# Exploring a minibinder interface, one step at a time

The target is the N6 adenine-specific DNA methyltransferase N-terminal domain-containing protein from Gammaproteobacteria.

Target sequence: MNKQQLAAKIWESANQMRSKIEANEYKDYILGFIFYKYLSDQLVQFVTKEGMTSEDIKALAENDTETVEYIQNNLGYFIACDNLFSTWIDPTSDFDESNVRDALSAFSRLISPTYKKLFEGIFTTLETGLSKLGESAGKRTKAISDLLHLMGFEHQWNRKQR

Starting minibinder: SNEELIIALARVVRAIMSGDAEEAKKRHEELRDLALEDYEERKRRGEDEEEVEEDFERLVMILIINLIALQILIESLRASQ

The predicted pose of the binder on its target:
Amino acid sequence: MNKQQLAAKIWESANQMRSKIEANEYKDYILGFIFYKYLSDQLVQFVTKEGMTSEDIKALAENDTETVEYIQNNLGYFIACDNLFSTWIDPTSDFDESNVRDALSAFSRLISPTYKKLFEGIFTTLETGLSKLGESAGKRTKAISDLLHLMGFEHQWNRKQR
Amino acid sequence: SNEELIIALARVVRAIMSGDAEEAKKRHEELRDLALEDYEERKRRGEDEEEVEEDFERLVMILIINLIALQILIESLRASQ
Repeated sequence: MNKQQLAAKIWESANQMRSKIEANEYKDYILGFIFYKYLSDQLVQFVTKEGMTSEDIKALAENDTETVEYIQNNLGYFIACDNLFSTWIDPTSDFDESNVRDALSAFSRLISPTYKKLFEGIFTTLETGLSKLGESAGKRTKAISDLLHLMGFEHQWNRKQR
Repeated sequence: SNEELIIALARVVRAIMSGDAEEAKKRHEELRDLALEDYEERKRRGEDEEEVEEDFERLVMILIINLIALQILIESLRASQ
């Protein structure tokens, strides 16, 4: 596949998918959450290649300054285990809206000084927009959960695109 | 590299969120080209085929979402003349 073929594929897929995303009225949330998911998955992939086990990943916390600094130097940011996208969608987790708010706040604190200009404020629109997803914490949690399930649906969605 | 892809993606997201359609288009094209170059390089290095394909498909999905958001941004800017 060359550059022109890839560009055409992306264009055609965007046209096919656009009405679904516009009908949800959640496009900015989808953009923000898919980006956070990418950063979260990249961190897990990085530390797994460095030799961390599932138990080591469960221990990732912002108070482990040495580990935080190591990951920041390689990726530009840090995400603790409690704030990983995979933790949010784990069926055994007790997920609610506050998990997302806490994760985005922690992300802002844990940006590498080297990459501050790149990442600073990048989730502000998502963070401030969470209150608009419903009148109560329960309604907002459900709206967020529905969006996360849509993105967890991406594996089957990719199969349809083939 | 992973770092280069993360930086390129962050630039697209930032441009879209700030409403800068010309910057977003430029960064979208840069990310698209980098994703393909990374995919081809990983294949040449003989990395695990299934892993390389899955990573590329995730990037393509992100590029599709970015393009939809970019198209909507462009249309909204035209309407606000």

Nothing here was tested at the bench: all structures and effects on binding are computed.

## Step 1: I68Y

The binder substitution I68Y is expected to enhance affinity. In the binder's third helix, isoleucine lies against the target's A14, M17, R18 and I21. Tyrosine keeps only M17 and R18, while the binder's I65 takes over an M17 contact from I64, and its Q71 settles against R18. The benefit may come from this local repacking, or from laying a flat ring against long side chains. I68Y becomes the working design.

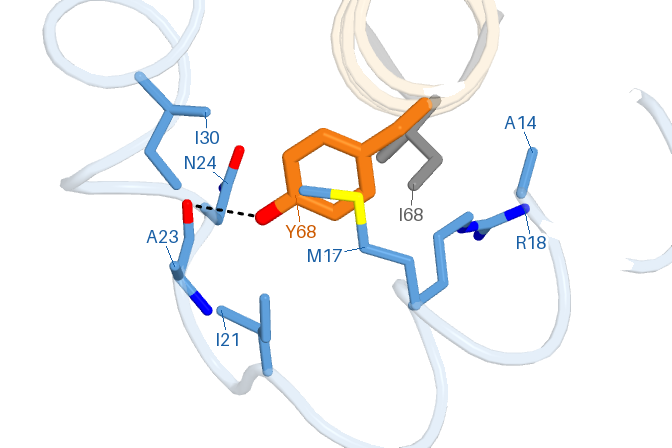
I68Y near the target's M17 and R18, with the old side chain gray, the new one orange and target residues blue. Only one of the repeated predictions is pictured each time, with dashes for its possible hydrogen bonds; the description keeps to bonds found in a majority of the models.

## Step 2: F56L/I65L

This pair in the third helix scores far below the working design and is discarded. The smaller L56 no longer reaches the target's L6, and L65 keeps the target's M17 and I34 but loses I30. Both leucines are still hydrophobic, so the trouble is probably size or shape, though neither can be blamed individually.

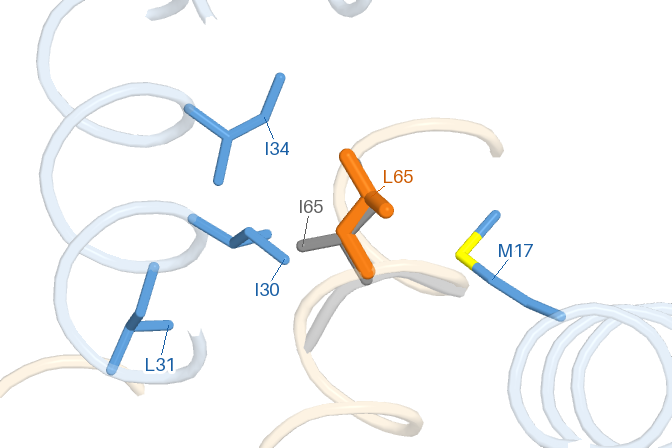
I65L beside the target's M17, I30, L31 and I34.

## Step 3: Q71M

Q71M leaves predicted affinity about where it was. Glutamine, in the third helix, hydrogen-bonds to the target's R18. Methionine gives up that bond and spreads across the target's W11, A14, N15 and R18. The added packing may simply offset the lost polar interaction, and Q71 stays.

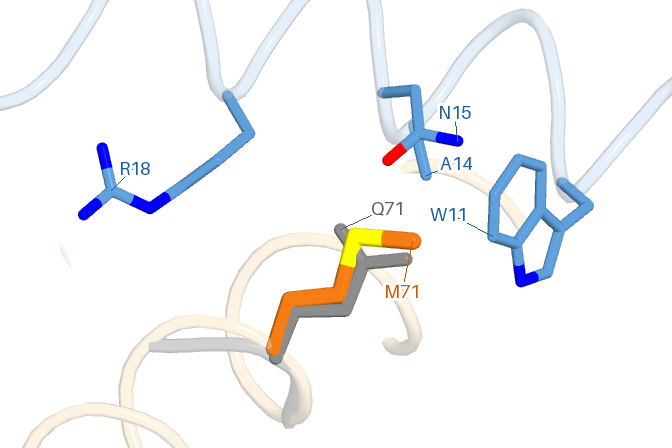
Q71M among the target's W11, A14, N15 and R18.

## Step 4: F56W/Q71I

Together, F56W and Q71I score level with the working design and are not kept. Tryptophan preserves the contact with the target's L6 that leucine lost. I71, like methionine, trades the hydrogen bond for packing against the target's W11, A14 and R18. Position 71 seems to accept polar and nonpolar side chains alike.

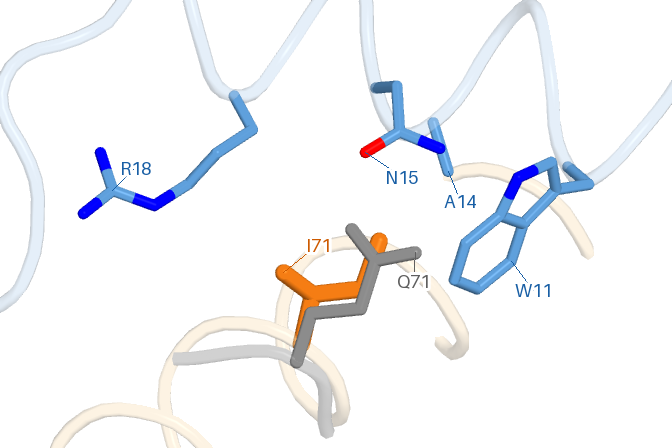
Q71I with the target's W11, A14, N15 and R18.

## Step 5: V13I/M61Q

V13I/M61Q is computed to be strongly unfavorable and is dropped. In the first helix, I13 meets the same target residues as valine (L31, F35 and I122), but the binder's nearby A10 loses the target's F35 and F119. In the third helix, Q61 exchanges methionine's contact with the target's E154 for a hydrogen bond to the backbone of M151. The larger isoleucine may crowd its helix away, or position 61 may need a nonpolar side chain; the pair cannot tell us which.

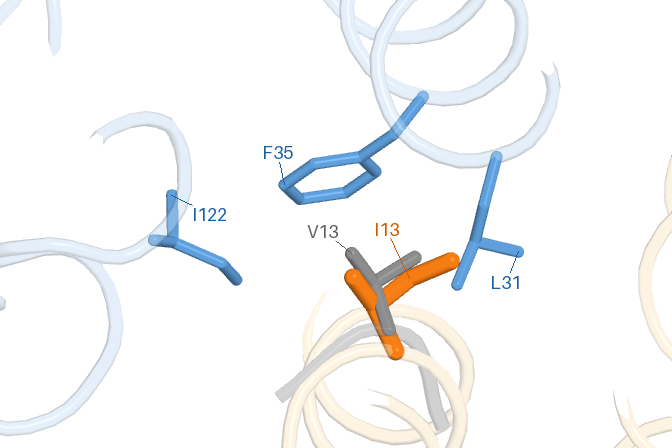
V13I against the target's L31, F35 and I122.

## Step 6: R14F/E51R

These substitutions are expected to reduce affinity sharply, so the working design stands. R14, in the first helix, hydrogen-bonds to the target's backbone at K117, L118 and E120. Phenylalanine cannot do this and only grazes E120 and I122. Meanwhile, reversing the charge at 51, in the third helix, breaks a salt bridge with the target's K49. Either loss could matter.

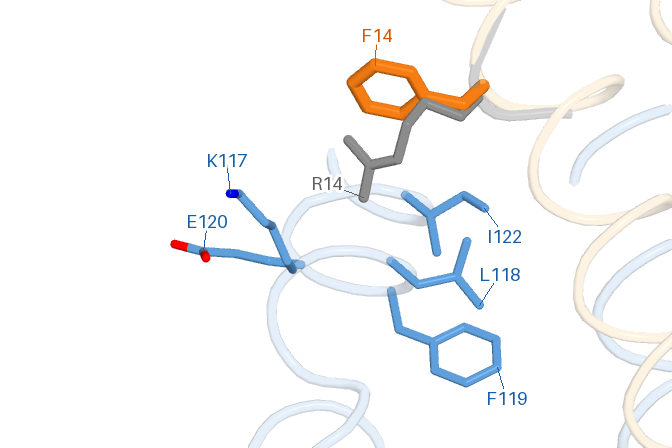
R14F near the target's K117 to E120 and I122.

## Step 7: R14Y

On its own, R14Y scores far below the working design and is set aside. Like phenylalanine, tyrosine loses the backbone hydrogen bonds and just brushes the target's E120 and I122. Arginine's flexible reach and multiple donors suit exposed backbone carbonyls in a way that a single hydroxyl apparently cannot match. This suggests R14F could account for much of the previous drop.

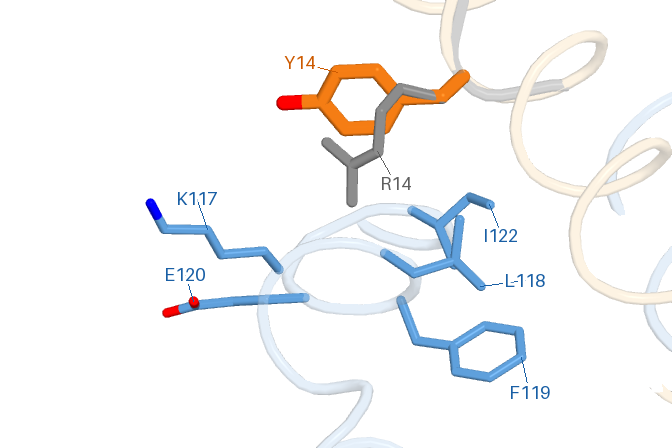
R14Y alongside the target's K117 to E120 and I122.

## Step 8: E51D

E51D is computed to be neutral and is not adopted. The shorter aspartate loses the salt bridge to the target's K49, and the binder's R42 also stops sitting near that lysine. Either the bridge is worth little or relief of the like-charge pairing compensates.

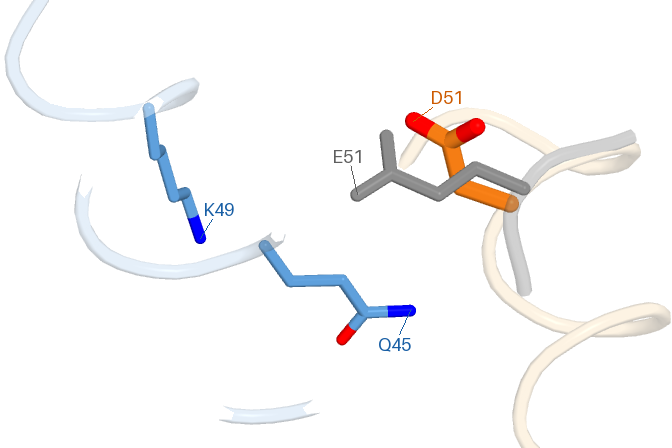
E51D near the target's Q45 and K49.

## Step 9: R58E/Y68T

R58E/Y68T is computed to be favorable. R58, in the third helix, sits close to the target's positively charged K37. Glutamate turns that repulsion into a salt bridge and rests against the target's Y38 and D41, although D41 shares its charge. T68 leaves the target's M17 and R18 for W11, and the binder shifts its pose.

Relieving the charge conflict is a plausible cause, but this step alone cannot divide the credit. Both substitutions enter the working design, with threonine replacing the earlier tyrosine.

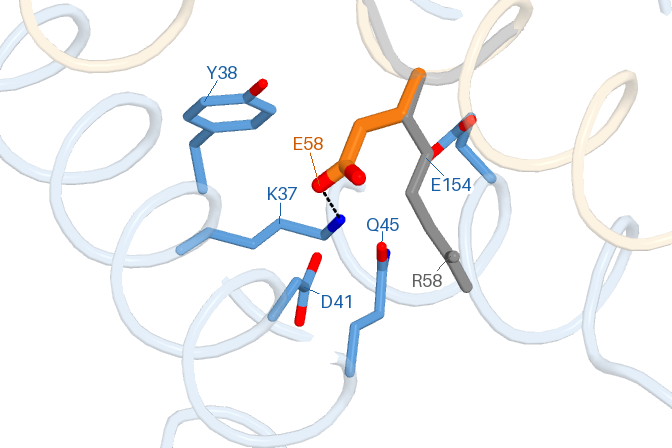
R58E near the target's K37, Y38 and D41, with the old binder superimposed on the new pose.

## Step 10: D55R

Despite reversing a charge, D55R scores on a par with the working design. Arginine, in the third helix, keeps aspartate's hydrogen bond to the target's Q45 and adds one to Q42, which the binder's N2 releases. Glutamine can both donate and accept hydrogen bonds, which may explain why either charge fits. D55 remains.

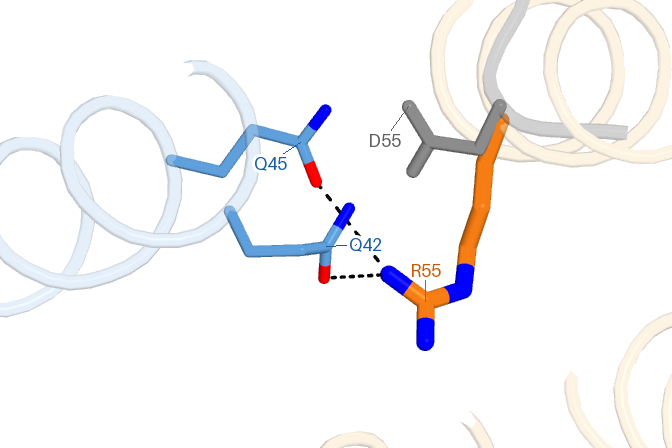
D55R beside the target's Q42 and Q45.

## Step 11: E58Q

No real change in affinity is predicted for E58Q. Glutamine gives up the salt bridge to the target's K37, stays against Y38, and hydrogen-bonds to D41 instead of repelling it. Between a positive and a negative neighbor, a neutral amide seems to serve as well as an acid, so the salt bridge looks optional. E58 is retained.

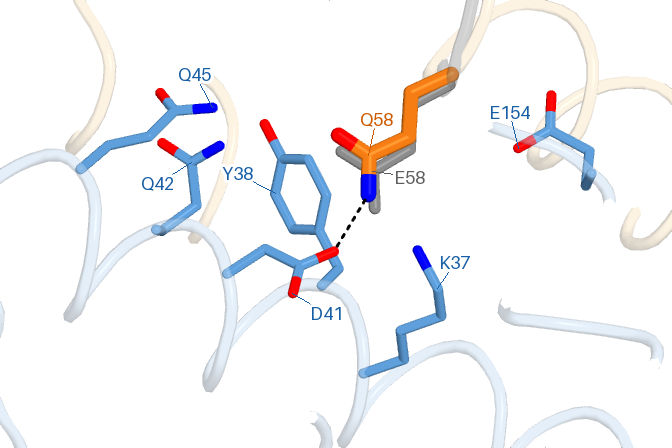
E58Q with the target's K37, Y38 and D41.

## Step 12: T68I

T68I scores about the same as the working design and is not carried forward. Both side chains touch the target's W11. Because isoleucine is the original residue, this variant differs from the start only by R58E, which points to position 58 as the main source of the predicted gain.

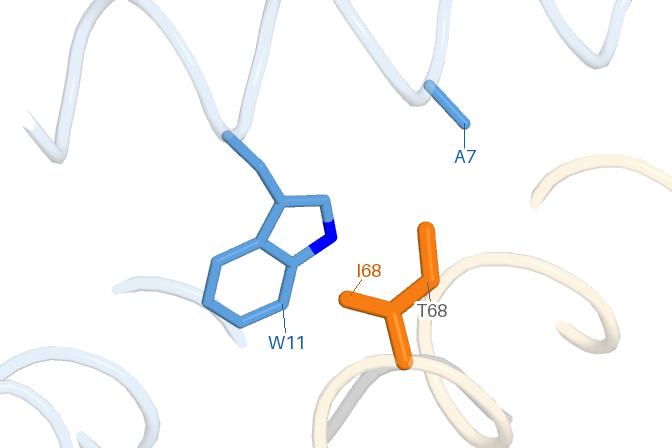
T68I next to the target's A7 and W11.

## Step 13: E50S

E50S is expected to leave affinity essentially unchanged, and E50 stays. Neither glutamate nor serine holds a lasting contact with the target from this spot in the third helix, which probably explains the indifference.

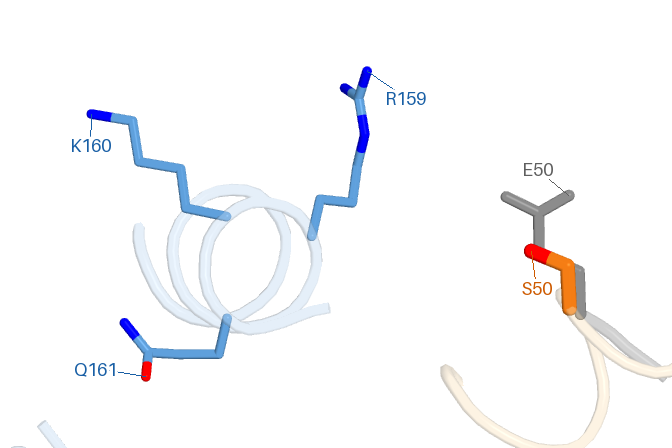
E50S with the target's R159, K160 and Q161.

## Step 14: N2T/L9N

This first-helix pair is computed to be neutral and is not kept. T2 loses asparagine's hydrogen bond to the target's Q42, while N9 still lies against the target's F35 and Y38. The pose shifts, and the binder's I6 loses the target's L39 and F119 as A10 regains F119. Swapping leucine for a polar residue beside aromatic rings might seem costly, and the contacts do not clearly explain the tolerance.

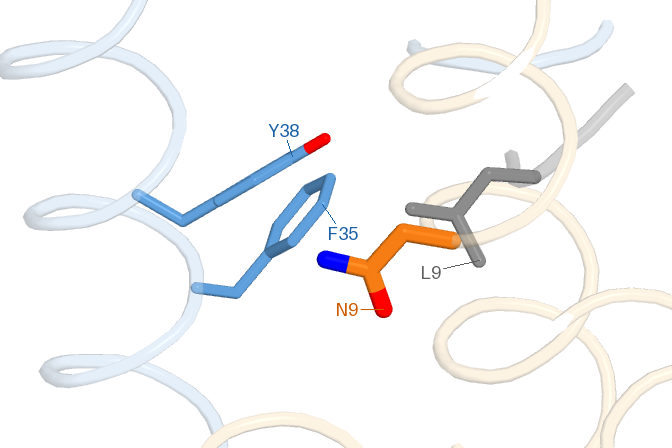
L9N against the target's F35 and Y38.

## Step 15: I72L

I72L scores alongside the working design, which keeps its isoleucine. Late in the third helix, leucine holds on to the target's W11 and K27 but loses A23. Either branched hydrophobic shape appears adequate here.

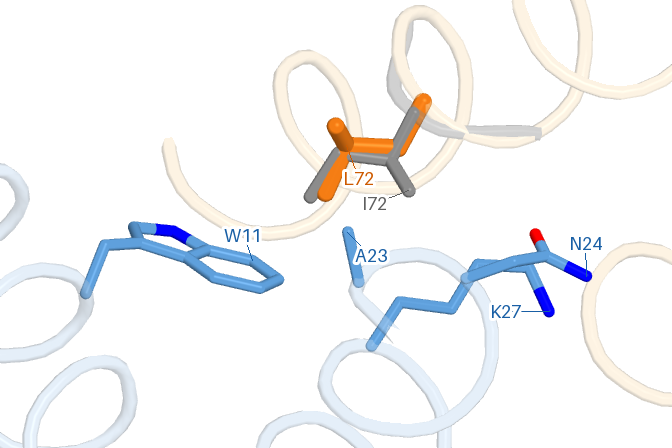
I72L among the target's W11, A23, N24 and K27.

## Step 16: L5K

Predicted affinity holds steady with L5K, and it is not adopted. Leucine and lysine both only skim the target's Y38 from the first helix, so this position likely lies exposed enough to accept a charge.

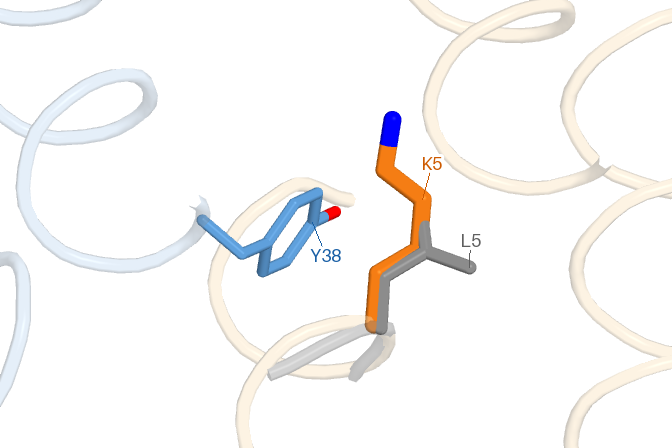
L5K near the target's Y38.

## Step 17: D48E

D48E is computed to make no meaningful difference, and D48 remains. This binder loop position has no persistent target contact with either acid, so the extra length presumably has nothing to act on.

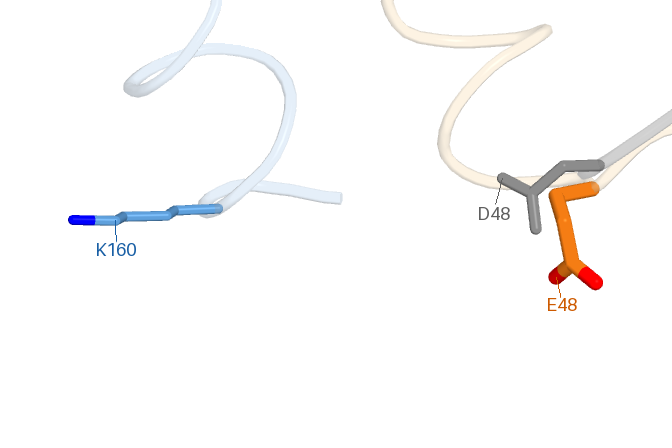
D48E with the target's K160.

## Step 18: L59Y/I65Y

A large loss of affinity is expected from L59Y/I65Y, and the pair is dropped. In the third helix, Y59 keeps leucine's contact with the target's Y38 and adds a hydrogen bond to it. Y65 keeps the target's I34, trades W11 for M17, and hydrogen-bonds to the backbone of M151. However, the first helix loses contacts with the target's Q42, L39 and I122. The bulky rings may disturb how the binder sits, though their individual effects are unresolved.

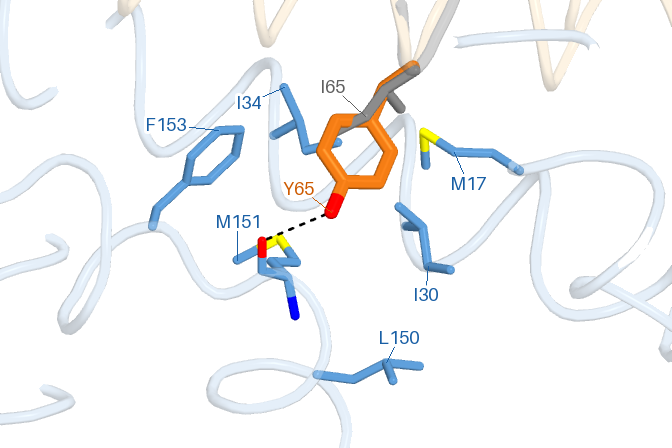
I65Y near the target's M17, I34 and M151, with the old binder superimposed on the new pose.

## What this target wants from a binder

The best design is the one from step 9, which differs from the start by R58E/I68T. It scores far above the starting binder, and its interface is predicted with confidence.

Final sequence: SNEELIIALARVVRAIMSGDAEEAKKRHEELRDLALEDYEERKRRGEDEEEVEEDFEELVMILIINLTALQILIESLRASQ

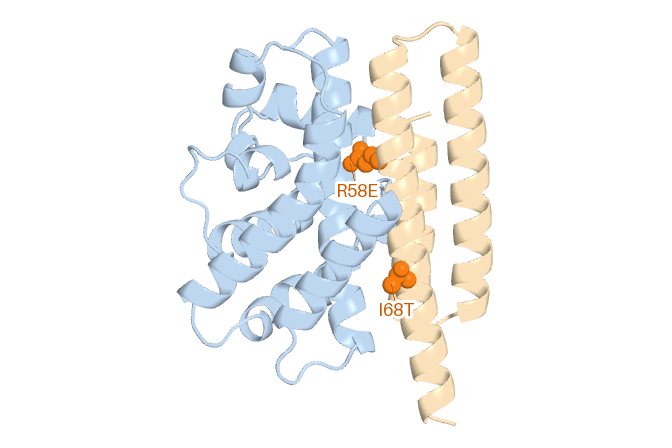
The final complex, with the target pale blue, the binder pale orange and side chains that differ from the start as orange spheres.

The predictions favor a nonpolar contact surface built from two helices. In the first, the binder's I6, I7, A10, V13 and M17 cover a target patch that includes L31, F35, L118, F119 and I122. In the third, L59, M61, I62, I65 and I72 meet the target's I10, W11, K27, I34 and Y38. Keeping the original side chains at 13, 59, 61 and 65 looks safest, although the evidence comes only from paired substitutions.

The clearest preferences are polar. Position 14 favors arginine, which bonds to the target's backbone around L118 and E120, and aromatic replacements are best avoided. Position 58 favors glutamate or glutamine over an arginine beside the target's K37. Positions 5, 48, 50, 51, 55, 68 and 71 look more forgiving, and added hydrogen bonds are no guarantee of better predicted affinity when packing elsewhere is lost.